# A minibinder along the sheet edge of dihydrofolate reductase

A phenylalanine on the edge of a β-sheet was the landmark of this site. It belonged to our target, dihydrofolate reductase from an unclassified member of the Bacteroidota. Every structure and every effect on binding here came from computed models of the complex, and none was measured.

The target sequence: MQISIIVAMGIDNVIGYKNQLLCNMPADLKHFKNLTTNHHIIMGRKTFESIGKALPNRTNIILSHSLTNNDYERDDNIVVFDNINKAIKFANKNNENELFIIGGGEIYKSAIDLADKLYITKIENNFEGDTYFPLIDYSKWKLVCESFFSRDEKNNFNYSFSLYNKITNFGRS

The starting minibinder, 72 residues long: MRLSKEEIEKIRKENNAEQVIYVNLAETNVKLDDVLAVMSDEGREKLKKGKVYFFIKDGFLVIVISEDFKVQ

In silico complex, binder last:
Amino acid sequence: MQISIIVAMGIDNVIGYKNQLLCNMPADLKHFKNLTTNHHIIMGRKTFESIGKALPNRTNIILSHSLTNNDYERDDNIVVFDNINKAIKFANKNNENELFIIGGGEIYKSAIDLADKLYITKIENNFEGDTYFPLIDYSKWKLVCESFFSRDEKNNFNYSFSLYNKITNFGRS
Amino acid sequence: MRLSKEEIEKIRKENNAEQVIYVNLAETNVKLDDVLAVMSDEGREKLKKGKVYFFIKDGFLVIVISEDFKVQ
Repeated sequence: MQISIIVAMGIDNVIGYKNQLLCNMPADLKHFKNLTTNHHIIMGRKTFESIGKALPNRTNIILSHSLTNNDYERDDNIVVFDNINKAIKFANKNNENELFIIGGGEIYKSAIDLADKLYITKIENNFEGDTYFPLIDYSKWKLVCESFFSRDEKNNFNYSFSLYNKITNFGRS
Repeated sequence: MRLSKEEIEKIRKENNAEQVIYVNLAETNVKLDDVLAVMSDEGREKLKKGKVYFFIKDGFLVIVISEDFKVQ
């Protein structure tokens, strides 16, 4: 099973402000939907509350110590765990081939060392923010491919989609 | 090994490109699905129809999705 992080960030790796997404980028929302649909997604409680509902056509795994599965008994696509390793085991037992970690900042910090792939959307703007993606050690990550896009009528900023693989052959470097 | 922002813009303008994709040739396990994962829906459709140019530059396979490309 592959463990993937997916994240959208501004120039200074900012990912959020006051528990909200930085901006509405339709191309990024489409990209996110295309990658995550029909997969297990892992998120923190604050990210789930910010979204406001389970994302359809995905298994929504919420990491929380305060929420329980009883809170969501009537929702077949929500599952609650109190740690990320239980969530990973659950997805693997359900024959998941690619598990997505979707945030927020605390979840990214705990997940970055577990992940095999990193899907980054870079939005070419300096957003005000209070939440940042953890520092990426690029000696551990190899760029696979990257696409560049200009802003347009619907997408207010230039942006790119990139994929990194974790370097596994150099685990002792 | 990453192309500069200036090089990217030059390639886009010279080719009238709506999308430019860079594939790192130093990565030996690149799959087609990895390339597709960073493309737009429009880019994927043009790739399926062969409406692409490609070349190698500085260790990258550069795939260009151009509006001017015609399949004859």

The binder's first strand paired with the target's sheet, its Val20, Tyr22 and Asn24 making backbone hydrogen bonds to target Phe148, Glu146 and Val144. Its first helix leaned against that same Phe148, while its second set Val38 on the face of the sheet. Each variant was made from the best design at the time, the parent, and compared with it. Edits were carried forward only when the variant did better.

## The paired strands and their surroundings

The first edit was Y22R, in the binder's pairing strand, where the tyrosine lay against target Phe148. Predicted affinity increased, and this variant became the parent. Arg22 kept both that contact and the backbone bond, and formed a salt bridge with target Glu146, while binder Arg2 let go of target Glu146 and Tyr164. A nonaromatic side chain may have fitted better between Glu146 and Phe148, though this edit could not separate shape from charge.

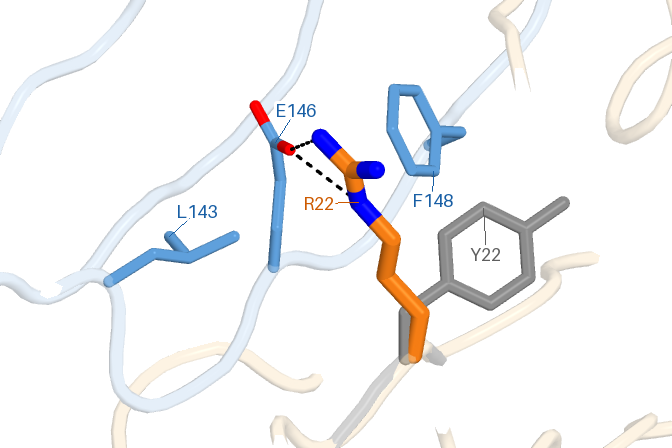
Y22R beside target Leu143, Glu146 and Phe148, with the old side chain in gray, the new one in orange and target residues in blue. These views use one predicted model apiece and draw its polar contacts as dashes; the description keeps to bonds found in a majority of the models.

N24D replaced an asparagine that rested on target Val144 and hydrogen-bonded to the backbone of target Leu143. The variant underperformed in silico. Asp24 stayed paired with Val144 and gained a salt bridge to target Lys142, but lost the Leu143 bond. Aspartate lacks the amide's hydrogen-bond donor, and the new charge pair apparently did not make up for it.

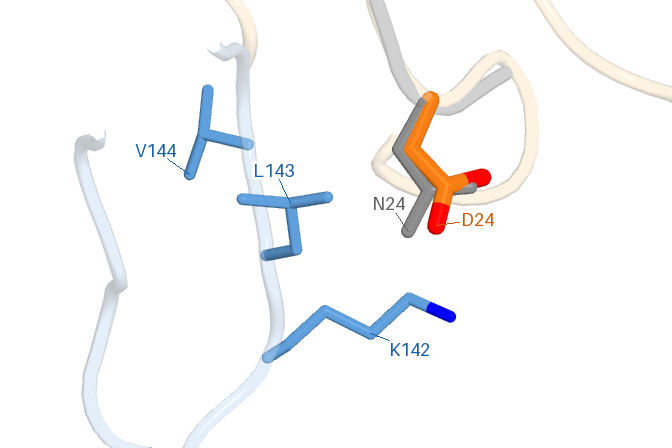
N24D with target Lys142, Leu143 and Val144.

In the binder's first helix, E9H changed a glutamate that had no lasting contact with the target. Predicted affinity was essentially unchanged. The histidine found no partner either, which probably explained the indifference.

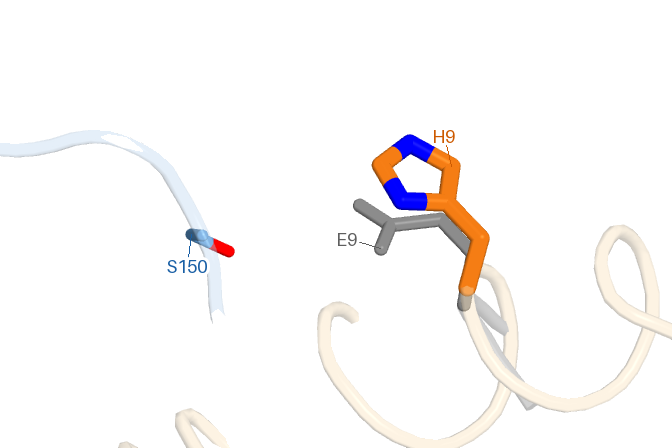
E9H shown with target Ser150.

Back on the strand, V23L enlarged a valine that only grazed target Val144 and Cys145. This was predicted to be severely damaging. Leucine grazed the same residues, and binder Gln19 gained a hydrogen bond to target Ser147, so the contacts did not explain the loss. Perhaps the binder's own fold needed the smaller, β-branched residue.

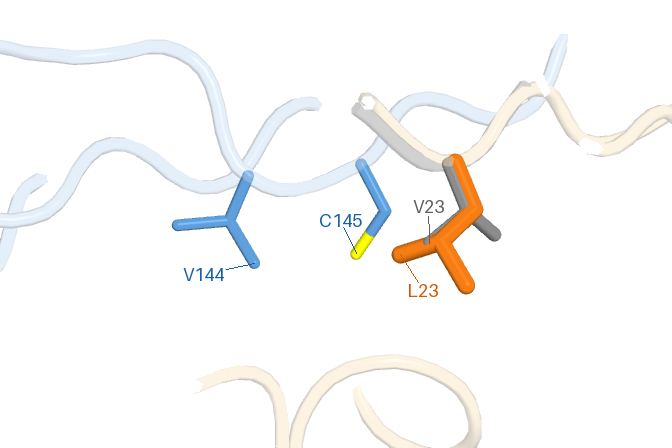
V23L next to target Val144 and Cys145.

The next variant combined I21L in the strand with E27K and V30G in the following loop. The old residues touched target Ser147, Lys142 and Val144, respectively. Together, the edits were expected to reduce affinity. Leu21 and Lys27 kept their partners, but Gly30 no longer reached Val144. Lost hydrophobic contact, a looser loop or a positive charge beside Lys142 could each have contributed.

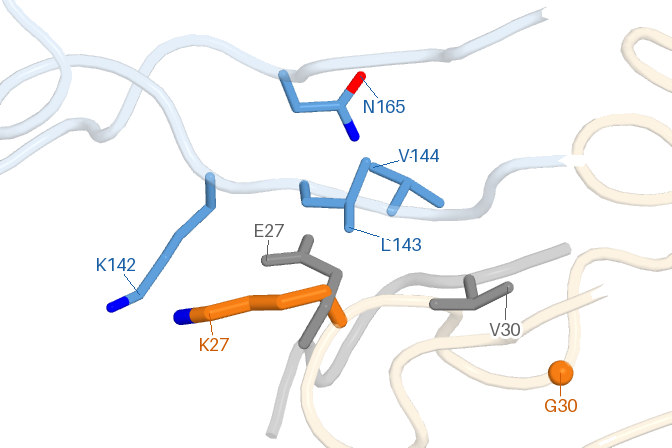
E27K and V30G with target Lys142, Leu143, Val144 and Asn165.

## Around the target's phenylalanines

R12M, in the first helix, replaced an arginine that lay against target Ser150 and hydrogen-bonded to it. The variant outperformed its parent in silico and took its place. Met12 settled instead against target Phe148 and Phe149. A flexible, nonpolar chain can mold itself to aromatic rings, and covering them was probably worth more than an exposed hydrogen bond.

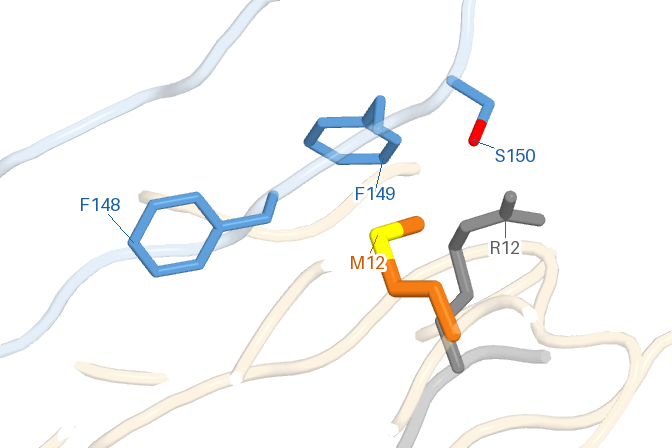
R12M near target Phe148, Phe149 and Ser150.

Then came M12K, I21Q and R22Y together. In the parent, Met12 covered the target's phenylalanines, Ile21 touched target Ser147, and Arg22 paired with target Glu146. Predicted affinity decreased sharply. Lys12 left the rings to hydrogen-bond with target Ser150, while Gln21 and Tyr22 made hydrogen bonds to Ser147 and Glu146. These polar contacts seemingly could not offset undoing both earlier gains, although each edit's share was unknown.

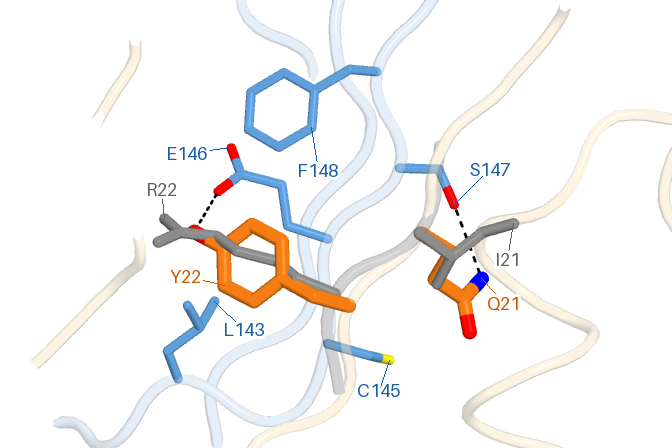
R22Y and I21Q along target Glu146, Ser147 and Phe148.

Q19E put a charge on a strand residue that leaned on target Phe149. It was predicted to be tolerated, without benefit, so the parent kept Gln19. Glutamate made the same contact, presumably because it has nearly the same shape.

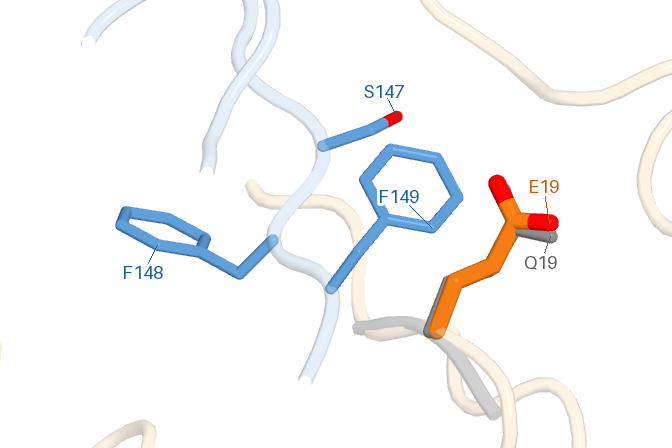
Q19E beside target Ser147, Phe148 and Phe149.

Another variant brought in aromatics with I8F, M12W and R44Y. Binder Ile8 touched target Phe148, Met12 touched both phenylalanines, and Arg44, in the third helix, only brushed target Asn34. The combination was expected to reduce affinity greatly. Phe8 and Trp12 still met the rings, and Trp12 added a hydrogen bond to target Ser150, while Tyr44 had no stable partner. The bulk may have disturbed how the first helix sat, but no single edit could be blamed.

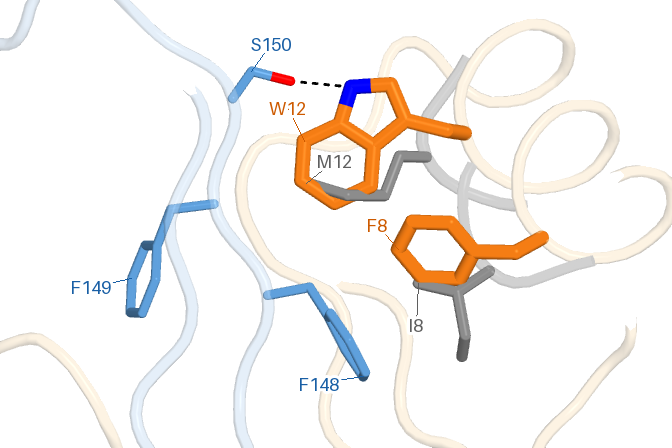
M12W and I8F with target Phe148, Phe149 and Ser150.

M12Y changed only the methionine lying across target Phe148 and Phe149. It underperformed by a wide margin in silico. Tyr12 hardly reached either ring or target Ser150. A rigid aromatic side chain probably could not follow this surface as methionine had.

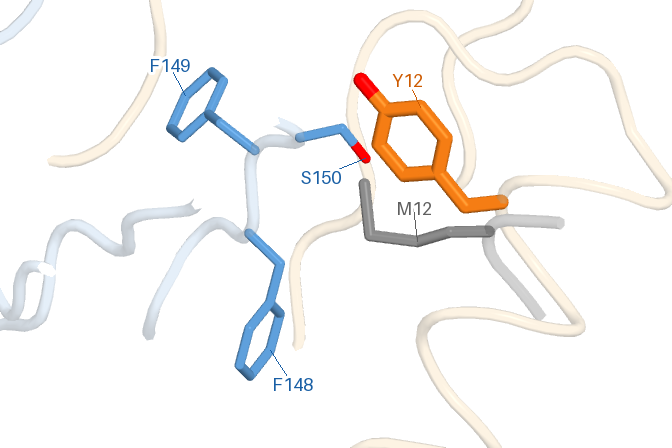
M12Y near target Phe148, Phe149 and Ser150.

## The loop and strand facing target Lys142 and Glu146

A26S altered a loop residue whose backbone hydrogen-bonded to target Lys142. The prediction barely moved, and alanine stayed. Serine kept the same bond, as one might expect of a contact that did not involve the binder's side chain.

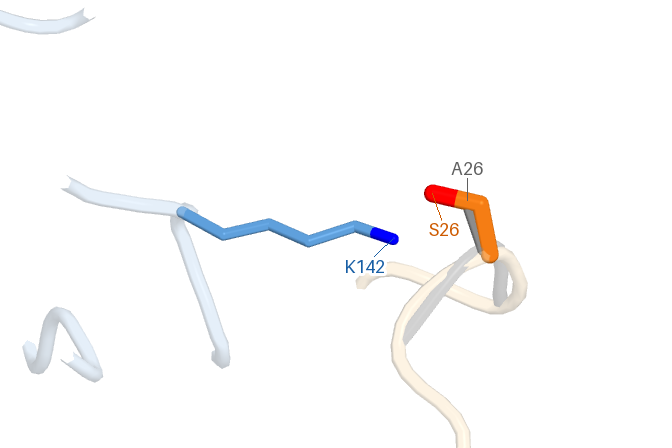
A26S beside target Lys142.

R22I removed the arginine that lay on target Phe148 and formed a salt bridge with target Glu146. The edit was predicted to be neutral and was not carried forward. Ile22 kept the backbone pairing and nestled against both residues. The salt bridge therefore seemed replaceable, perhaps by close packing from a residue well suited to strands.

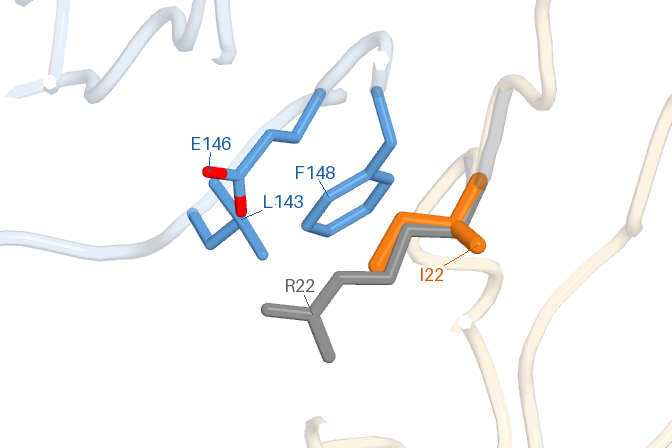
R22I with target Leu143, Glu146 and Phe148.

Q19E then reappeared alongside E27V and Y53K. Binder Gln19 touched target Phe149, Glu27 lay against target Lys142 and Val144, and Tyr53, in the second strand, had no persistent target contact. This set was predicted to be advantageous, and all three edits entered the parent. Glu19 added a hydrogen bond to target Ser147, Val27 stayed on Lys142, and Lys53 remained out of contact.

Elsewhere, binder Glu42 formed a salt bridge with target Lys30 and binder Val38 reached target Leu163, though Ala26 and Val38 lost backbone hydrogen bonds to the target. Since Q19E alone had been neutral, the gain probably required at least one of its companions.

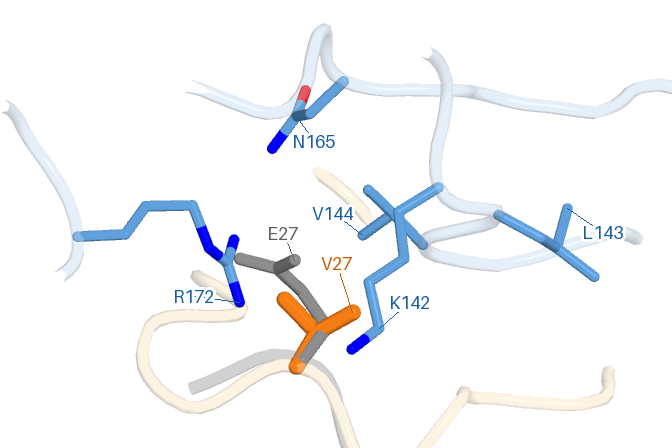
E27V with target Lys142, Val144, Asn165 and Arg172.

R22N, N29K and D34M were tried as a group. Binder Arg22 now touched target Leu143 as well as Glu146 and Phe148, and Asn29 had no regular partner. Binder Asp34, in the second helix, formed a salt bridge with target Lys117 and touched target Leu163. Predicted affinity decreased. Asn22 retained only its backbone bond, Lys29 found no partner, and Met34 lay on target Val144 and Leu163 without the salt bridge. The losses at either 22 or 34 could have been responsible.

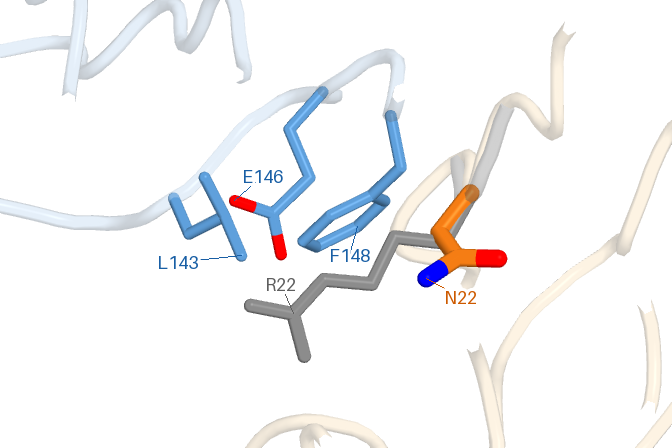
R22N near target Leu143, Glu146 and Phe148.

R22Y, on its own, put the starting tyrosine where arginine spanned target Leu143, Glu146 and Phe148. The variant underperformed in silico. Tyr22 kept the backbone bond and the Phe148 contact, but lost Leu143, and the salt bridge to Glu146 passed back to binder Arg2. This supported the idea that the ring suited this spot less well than arginine or isoleucine.

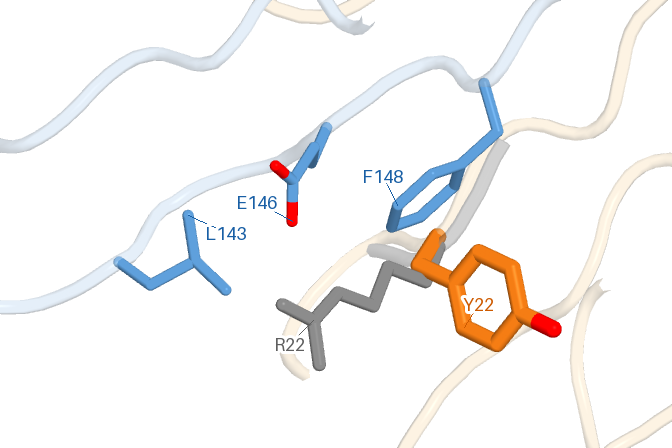
R22Y beside target Leu143, Glu146 and Phe148.

N24V placed a nonpolar residue where asparagine touched target Val144 and bonded to the backbone of target Leu143. It was predicted to be damaging. Val24 lay against both and preserved the strand pairing, but the hydrogen bond to Leu143 disappeared, as did binder Phe60's contact with that leucine. Aspartate had caused those same losses, suggesting that the amide secured this end of the strand.

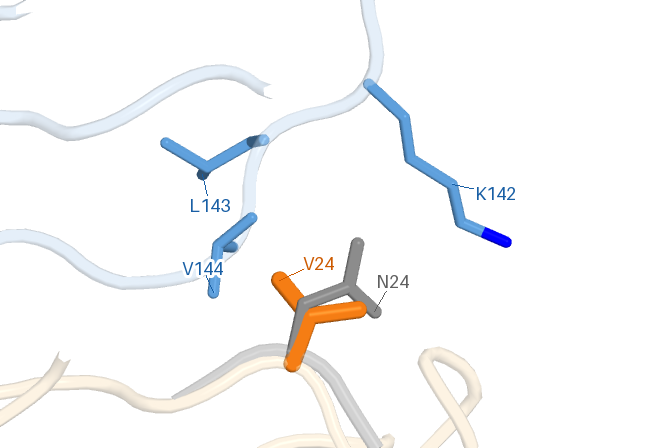
N24V with target Lys142, Leu143 and Val144.

## The whole interface

The best design carried R12M, Q19E, Y22R, E27V and Y53K. It far outperformed the starting binder in silico, and its interface was modelled with confidence.

Its sequence: MRLSKEEIEKIMKENNAEEVIRVNLAVTNVKLDDVLAVMSDEGREKLKKGKVKFFIKDGFLVIVISEDFKVQ

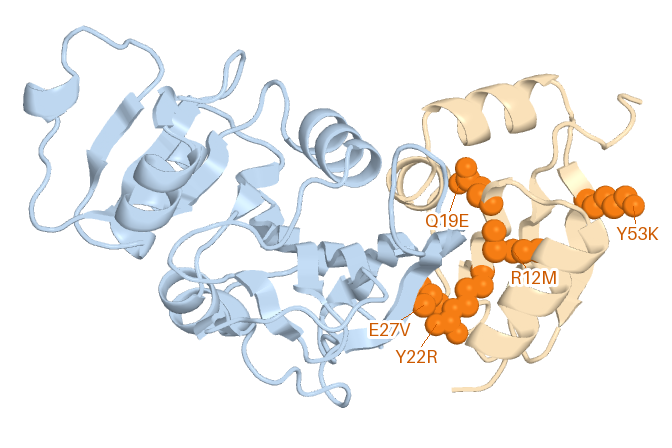
The final complex, with the target in pale blue, the binder in pale orange and side chains that differ from the start as orange spheres.

So what did this target want? The predictions favored a strand paired with its sheet through binder positions 20, 22 and 24, with arginine or isoleucine at 22, valine at 23 and asparagine's amide at 24. Over target Phe148 and Phe149 they favored a flexible, nonpolar methionine at 12, with Ile8 alongside.

Around that core, binder Val30 and Val38 covered the sheet, and binder Lys5 and Asp34 paired with target Glu124 and Lys117. Binder Asp41 and Glu42 both met target Lys30. None of these supporting positions was edited alone, so their individual worth remained uncertain.

The predictions argued against tyrosine at 12 or 22, leucine at 23, and giving up the hydrogen bond at 24 for a charge pair or extra hydrophobic contact. Above all, they favored side chains that followed the target's surface while leaving the hydrogen bonds along its sheet edge intact.